Student: The surface this minibinder covers is a stretch of loops and strands, with aromatic, polar and charged side chains, on the CdiI C-terminal domain-containing protein from Sorangium cellulosum.

The target sequence is MGLIGERTRLAVDIGECWEGSKQNQHIKVWLGGKDITSVDDVVYLPTFYNNLKNDIEKLKSYAYVSTDDDPSDEALFAHFEATDAVQHRILSLDSTTMSARCYYVYSPDSSYIIFSYWDERHEPRSEAGRVFRVDIEREEIIDTLQEALQNISTKWY

The starting binder is GLLEKLKNLKQAVKDLKFHEGKVKRYIKEAKERGSHPLYLKDLQDELKIVYENFVEFAEILAEMEKEAKKNYKGKEGEEMMKVVKETKKIL

Folding the sequences together gives this model.
């Protein structure tokens, strides 16, 4: 049990098992100082484990994107949503993180996550629909997720 | 022993009821707020989890039934088989 990573960038806070369960665990995910699991933090470990693995592999294989455009974070987020940019999608780890849509961007001179909450699943409501940005190195994301993966791996693998 | 097997089965039922509750919540949200993709995704994912828990629960019951027939005689075996059979009715 404990906090992995940095709440102001990316953190996974592994709590106690939910009511003695081997499969359901209290886990909070923090992104940019915000708890993206604030509505529901009881994760289903098999799904969470597999999606951590998938995100780590996606990040390791993520190719630089050359771009001549420099859109605002809001415009880029809207573009990713409109095009269903699955190659940029991260932190869809379990139903508990679905209140936030998170996209990773990696270019030669920047590495960051943009994310937004949708209206009905977020507190405070004043932040719903806003796009937030977290500058974070690819390796810091990978290291945080790998440590979380190691921490929970003994329960299922 | 029998008590340990019953504890494991009780936890499996508790886990299943937890996920059933999530399915009910997500269905309610989808009805009230429309078929937004996020509501449908949550529902689809939770239904898969419920299915996986039913499979795991059935595997636990099958293992208990096999163990009861093989390792428990008399009253203890009959009591364990009764629990298995009554639990199968709930499924």
């Amino acid at each position: 049990m404990g906090l992995i990573g940095e709440r102001t960038r990316l953190a996974v806070d592994i709590g106690e098992c939910w009511e003695g369960s081997k499969q359901n665990q209290h886990i909070k995910v923090w992104l940019g100082g915000k708890d993206i699991t604030s509505v529901d933090d009881v994760v289903y470990l098999p799904t969470f484990y597999n999606n951590l693995k998938n995100d780590i592999e996606k990040l390791k294989s993520y190719a630089y994107v050359s771009t001549d455009d420099d859109p605002s974070d809001e415009a880029l987020f809207a573009h990713f949503e409109a095009t269903d940019a699955v190659q940029h999608r991260i932190l869809s780890l379990d139903s508990t993180t679905m209140s936030a849509r998170c996209y990773y961007v990696y270019s030669p001179d920047s590495s960051y996550i943009i994310f937004s909450y949708w209206d009905e699943r977020h507190e405070p409501r004043s932040e719903a629909g806003r796009v937030f940005r977290v500058d974070i190195e690819r390796e810091e994301i990978i290291d945080t997720l790998q440590e979380a993966l190691q921490n929970i791996s003994t329960k299922w693998y | 022993g029998l008590l340990e097997k019953l504890k494991n089965l009780k936890q499996a039922v508790k886990d299943l009821k937890f996920h059933e509750g999530k399915v009910k919540r997500y269905i309610k949200e989808a009805k009230e707020r429309g078929s937004h993709p996020l509501y449908l995704k949550d529902l689809q994912d939770e239904l898969k989890i419920v299915y996986e828990n039913f499979v795991e629960f059935a595997e636990i019951l099958a293992e208990m039934e096999k163990e009861a027939k093989k390792n428990y005689k008399g009253k203890e075996g009959e009591e364990m088989m009764k629990v298995v059979k009554e639990t199968k009715k709930i499924l």

How does it sit?

Tutor: Its first helix runs past the target's W18, S21 to N24 and D40, while its second meets Y44, M98, R101 and W118. All the structures and binding outcomes here are computed predictions, with nothing measured.

Student: What does D to Y at binder position 15, in the first helix, do?

Tutor: Computed binding goes up sharply, and this becomes the working design. D15 hydrogen-bonds to the target's S21 and N24, whereas tyrosine rests against S21 and Q23. The binder shifts, bringing its N8 and A12 onto the target's Y157, so the benefit may come from the new placement.

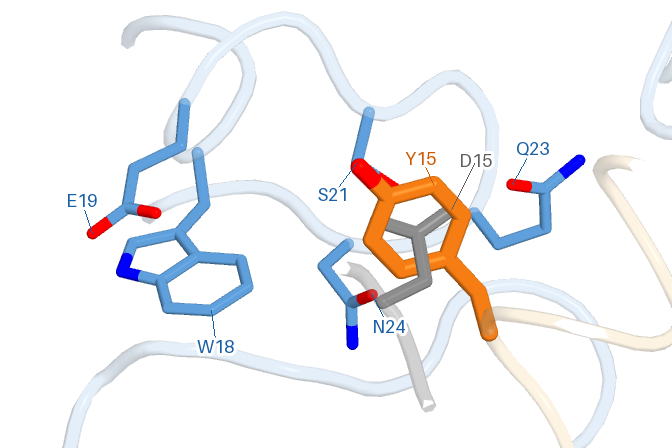
D to Y at 15 near the target's S21, Q23 and N24, with the old side chain gray, the new one orange and target residues blue. Dashes in these pictures mark polar contacts in a single prediction; the description keeps to bonds found in a majority of the models.

Student: And in the second helix, D to V at 42 with F to D at 57?

Tutor: That is a large predicted loss. Valine cannot keep D42's salt bridge to the target's R89, a plausible cause. However, position 57 also trades aromatic packing for a polar contact with the target's Y157.

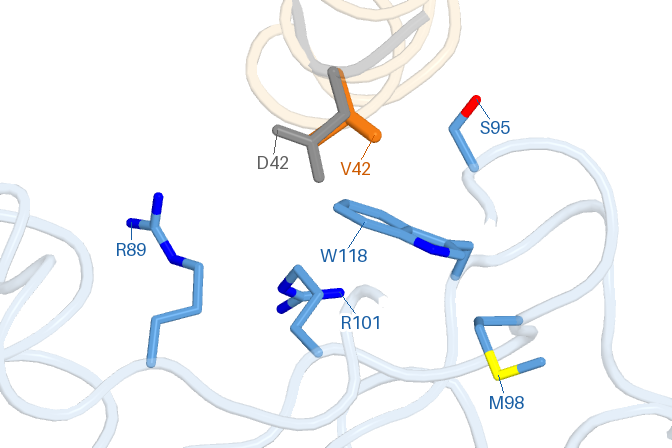
D to V at 42, with the target's R89, S95 and W118.

Student: What about Y to K at 26, L to K at 38 and I to Q at 60?

Tutor: This candidate is a far poorer predicted binder. K26 pairs with the target's D40 but leaves T96 and R121, K38 leaves the target's W118, and Q60 leaves its Y157. The new salt bridge apparently cannot repay the lost packing.

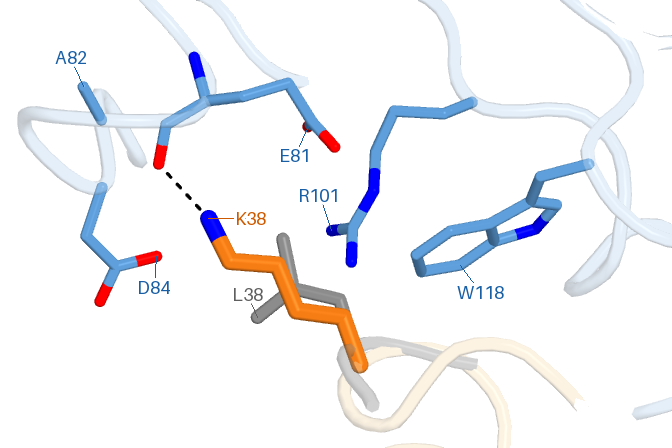
L to K at 38, with the target's E81, R101 and W118.

Student: Suppose we change L to F at 9 and, in the loop between the helices, H to N at 36?

Tutor: The pair is predicted to stabilize the complex and joins the working design. Phenylalanine may offer the target's Y157 a broader face than leucine does. N36 stays against the target's W118 but lacks histidine's hydrogen bond to E81. Neither change can be credited alone.

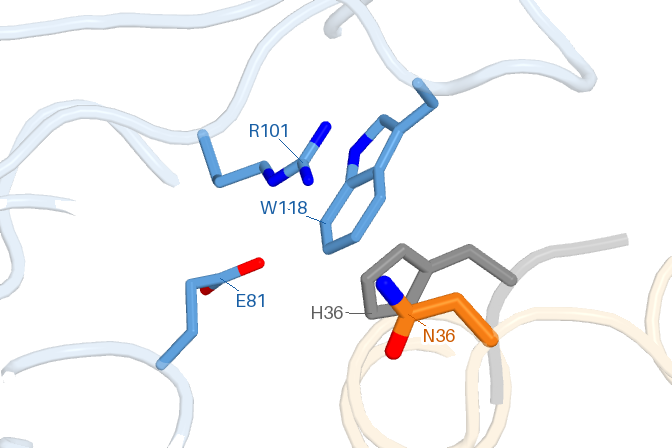
H to N at 36, with the target's E81, R101 and W118.

Student: How do L to Y at 16 and E to T at 46 fare?

Tutor: Computed binding drops steeply. Position 16 still lies against the target's Y44, while 46 switches its hydrogen bond from the target's T47 to S95, and binder D42 loses its backbone bond to S95. Escaping the like-charged target D94 might seem helpful, but does not rescue this pair.

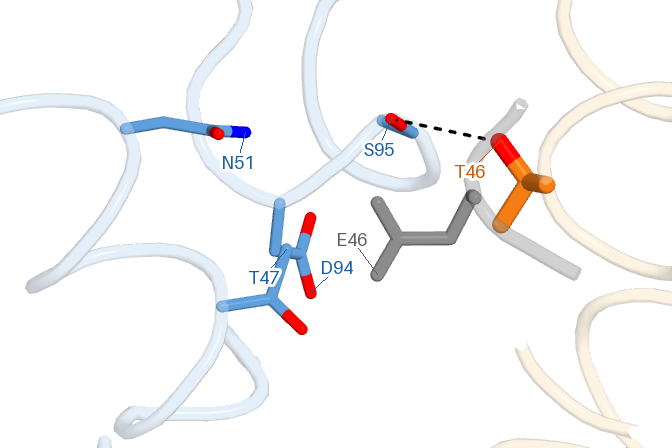
E to T at 46, with the target's T47, D94 and S95.

Student: Take F to N at 9, Y to W at 15 and E to H at 46.

Tutor: The predicted loss is large, and the binder has no reliable placement. The old residues meet the target at Y157, around S21 and at T47, but there are no trustworthy new contacts to compare.

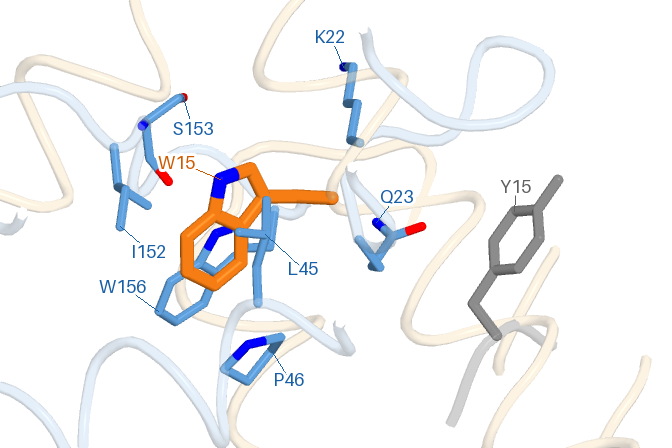
Y to W at 15, with the variant laid onto the earlier design's pose near the target's K22, Q23 and W156.

Student: And Y to K at 51, in the second helix?

Tutor: Computed binding is essentially unchanged. Neither side chain makes lasting contact with the target, which probably explains it. The working design keeps tyrosine.

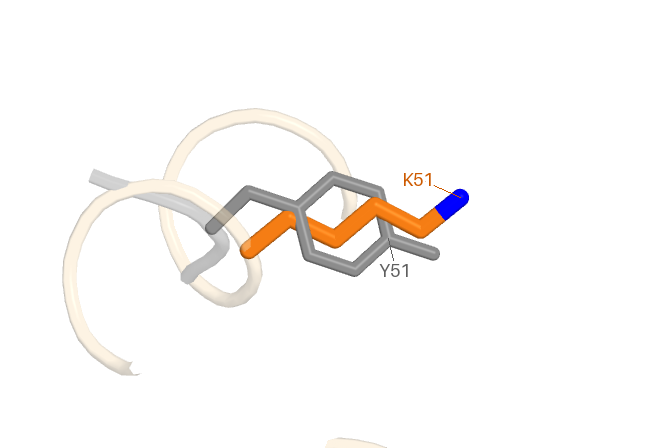
Y to K at 51, with no target residue close enough to draw.

Student: What happens with Y to D at 15, E to A at 52 and V to K at 55?

Tutor: This is a better predicted binder, and all three changes carry forward. D15 hydrogen-bonds to the target's S21 and the backbone of its K22 and Q23, as suits a carboxylate beside a loop. Binder E29 also gains a salt bridge to the target's R121. Positions 52 and 55 have no steady contact before or after, yet may act indirectly. Since tyrosine is favored in the starting binder, the preference at 15 may depend on context.

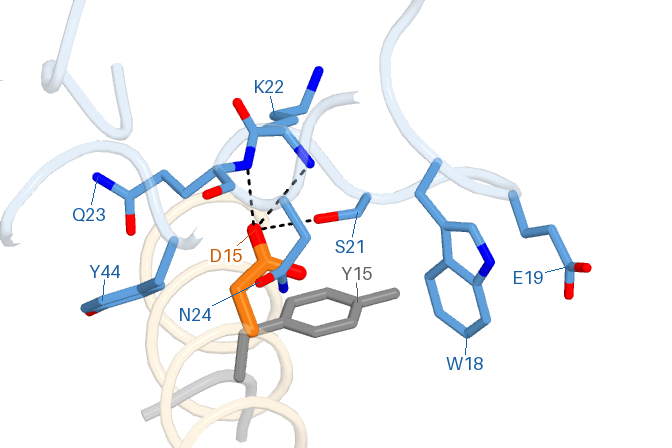
Y to D at 15, with the target's S21, K22, Q23 and N24.

Student: Now D to S at 15, Y to R at 26 and L to K at 38?

Tutor: It is predicted to bind more weakly. Serine still hydrogen-bonds to the target's loop, but loses aspartate's bonds to its backbone. R26 pairs with the target's D40 while approaching the positive R121, which may offset that attraction. K38 gives up packing against the target's D84.

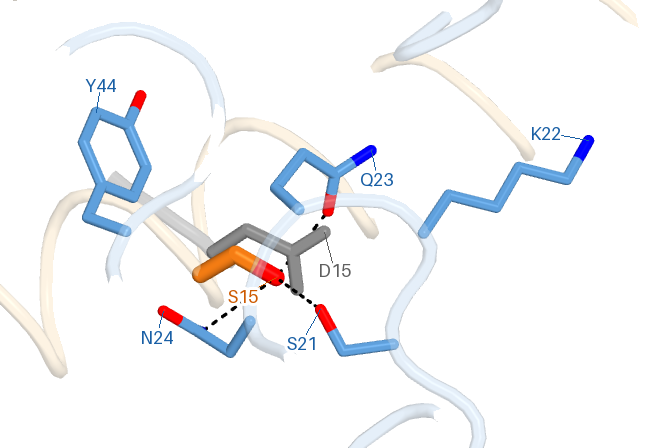
D to S at 15, with the target's S21, Q23 and N24.

Student: What of N to M at 8 and F to M at 18, both in the first helix?

Tutor: Computed binding goes down. M8 adds the target's Y157 to its contact with W156, while M18 keeps the target's W18 but exchanges N24 for S21. A flexible chain may fit there less well than a flat ring, though binder E29 also loses its salt bridge.

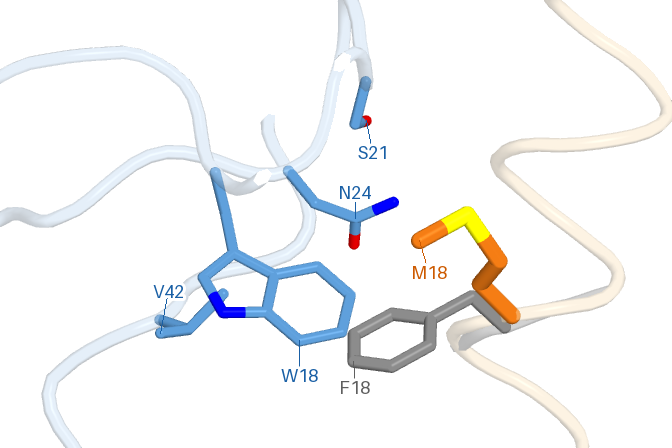
F to M at 18, with the target's W18, S21 and N24.

Student: And Q to S at 11 with K to Q at 22?

Tutor: They are predicted to destabilize the complex greatly. The binder's K22 forms a salt bridge with the target's D40 and a hydrogen bond to its V42 backbone; neutral glutamine only grazes D40 and T96. That seems the likelier cause, although the shorter S11 also nearly loses touch with the target's own K22.

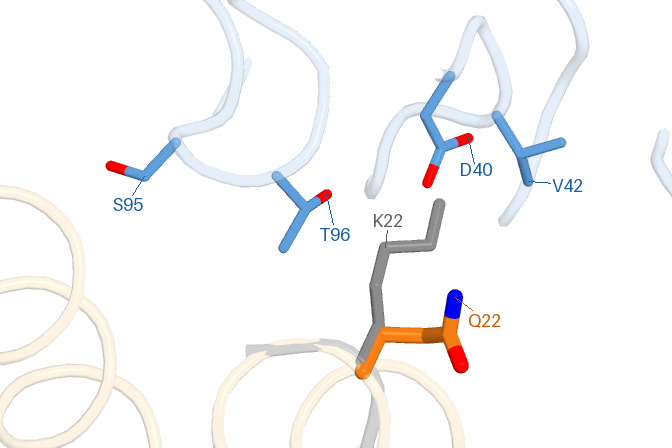
K to Q at 22, with the target's D40, V42 and T96.

Student: How about D to Q at 15 and F to A at 18?

Tutor: The result is a predicted loss. Glutamine bonds to the target's N24 but lets go of S21 and the loop backbone. Alanine is too short to replace the ring against the target's W18 and N24. The binder shifts, perhaps because this patch holds it less firmly.

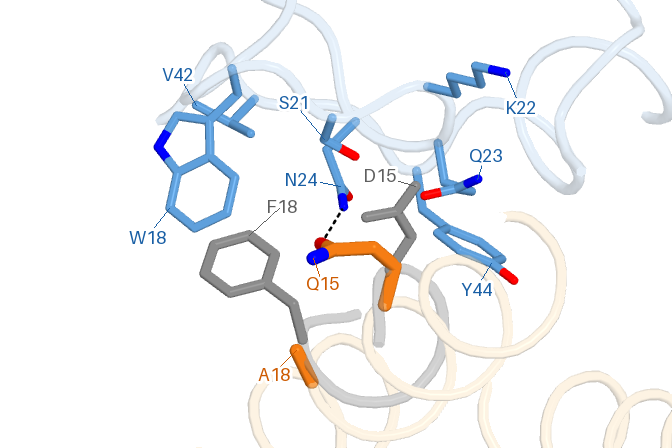
D to Q at 15 and F to A at 18, with the target's W18, S21, Q23 and N24.

Student: What comes of Y to F at 39 and M to H at 64, in the second helix?

Tutor: Predicted binding holds about level, so neither is kept. Without its hydroxyl, residue 39 loses a hydrogen bond to the target's R121 and moves from M98 and S99 to W118 and E120. H64 leaves the target's W156. The new packing may compensate.

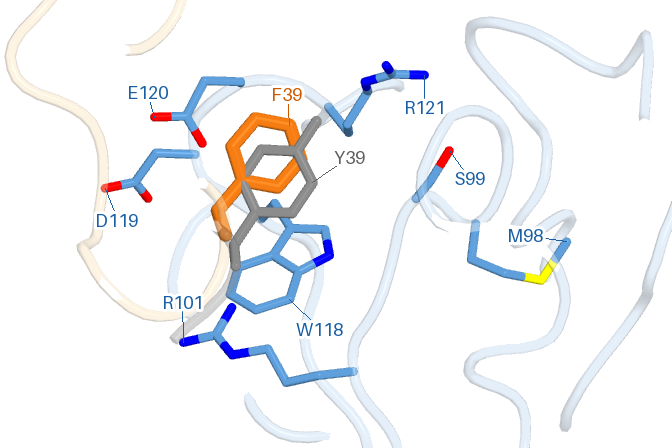
Y to F at 39, with the target's M98, W118, E120 and R121.

Student: Consider D to E at 15, H to Q at 19 and K to A at 22.

Tutor: That candidate is predicted to bind much more weakly. E15 bonds to the target's S21 and N24 but misses the loop backbone, and Q19 keeps the target's Y44 while adding a bond to D94. A22 abandons the target's D40 and V42, and the binder shifts. Losing the lysine is again a suspect.

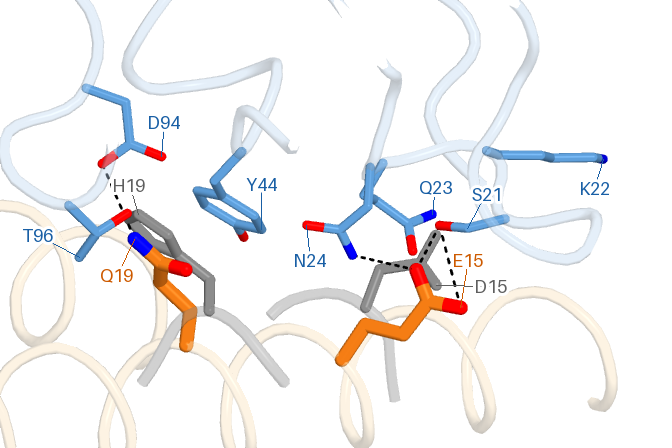
D to E at 15 and H to Q at 19, with the target's S21, N24, Y44 and D94.

Student: And D to Y at 42 alone?

Tutor: Computed binding falls a long way. D42 forms salt bridges with the target's R89 and R101 and touches M98, whereas tyrosine rests on S95. The binder moves, and its D15 loses bonds to the target's loop backbone. As with valine, the likely problem is removing the negative charge that suits this arginine-lined site.

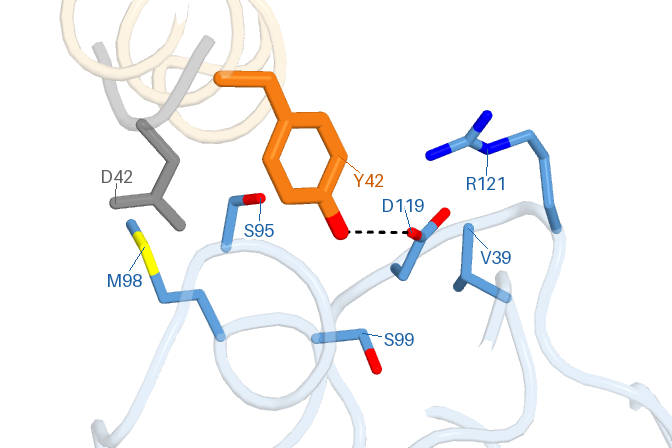
D to Y at 42, with the old binder laid onto the new pose near the target's S95, M98 and R121.

Student: What about D to S at 15 with N to I at 36?

Tutor: It is a poorer predicted binder. Serine again bonds to the target's S21, Q23 and N24 without aspartate's hold on the backbone. Isoleucine stays against the target's W118, but cannot make the hydrogen bond to E81 that N36 has in the current working design. Either could matter.

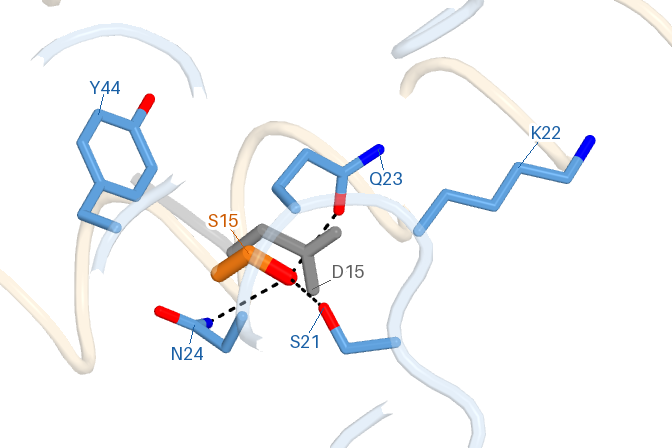
D to S at 15, with the target's S21, K22, Q23 and N24.

Student: How do F to Y at 18 and K to E at 22 compare?

Tutor: Together they are predicted to destabilize the complex. Tyrosine preserves the packing against the target's W18 and N24, but E22 puts a negative charge beside its D40. Repulsion in place of a salt bridge is the more plausible explanation.

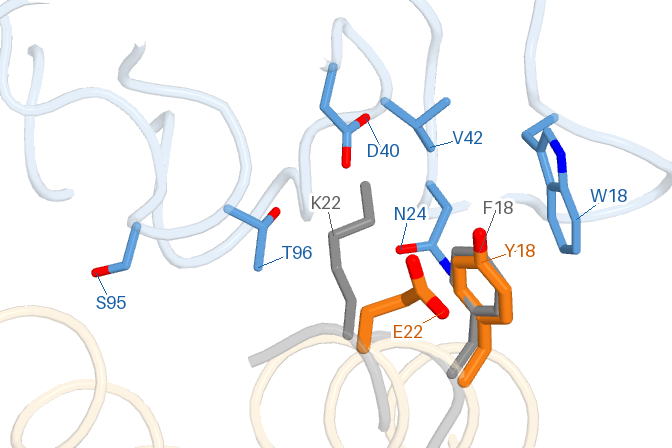
F to Y at 18 and K to E at 22, with the target's W18, N24 and D40.

Student: And L to E at 38?

Tutor: There is little predicted difference, so leucine stays. It lies against the target's E81, D84 and R101, while glutamate touches W118 and sits near the like-charged D84. The contacts do not clearly explain this tolerance.

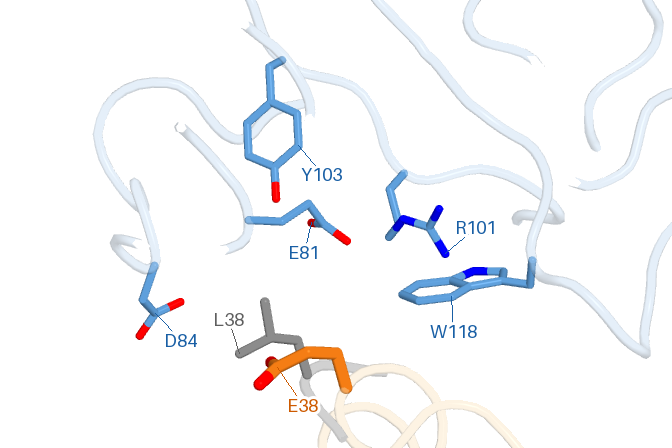
L to E at 38, with the target's E81, D84, R101 and W118.

Student: Which design is best overall?

Tutor: The working design with F9, N36, A52 and K55, and with 15 back at its original aspartate. It is a far better predicted binder than the start, with a confidently modelled interface.

Its sequence is GLLEKLKNFKQAVKDLKFHEGKVKRYIKEAKERGSNPLYLKDLQDELKIVYANFKEFAEILAEMEKEAKKNYKGKEGEEMMKVVKETKKIL

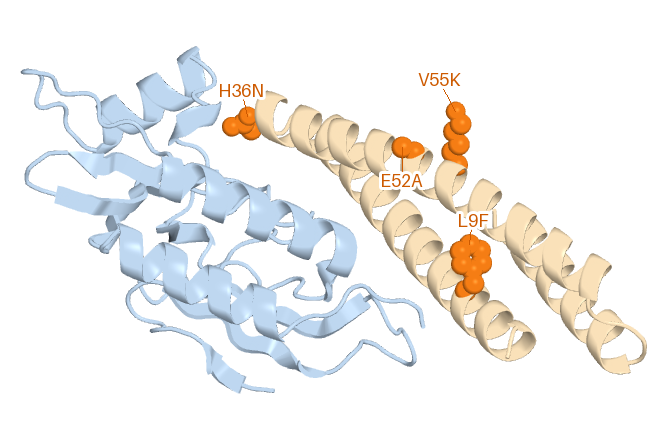
The final complex, with the target pale blue, the binder pale orange and side chains that differ from the start as orange spheres.

Student: So what does this target want from a binder?

Tutor: The predictions favor opposite charges in the right places: binder D42 by the target's R89 and R101, and binder K22 by its D40. The evidence is most direct at 42, since 22 only changes alongside other positions.

They also favor a ring at binder 18 against the target's W18, tyrosine at 26 between its D40 and R121, and a nonpolar side chain at 9 near its W156 and Y157. In the final setting, aspartate at 15 suits the target's S21 to N24 loop and asparagine at 36 reaches its E81, though these preferences rest on combined changes. Positions 38, 39, 51 and 64 tolerate some variation.

They argue against neutralizing 42, neutralizing or reversing the charge at 22, and giving up the rings at 18 and 26, even in exchange for a new salt bridge.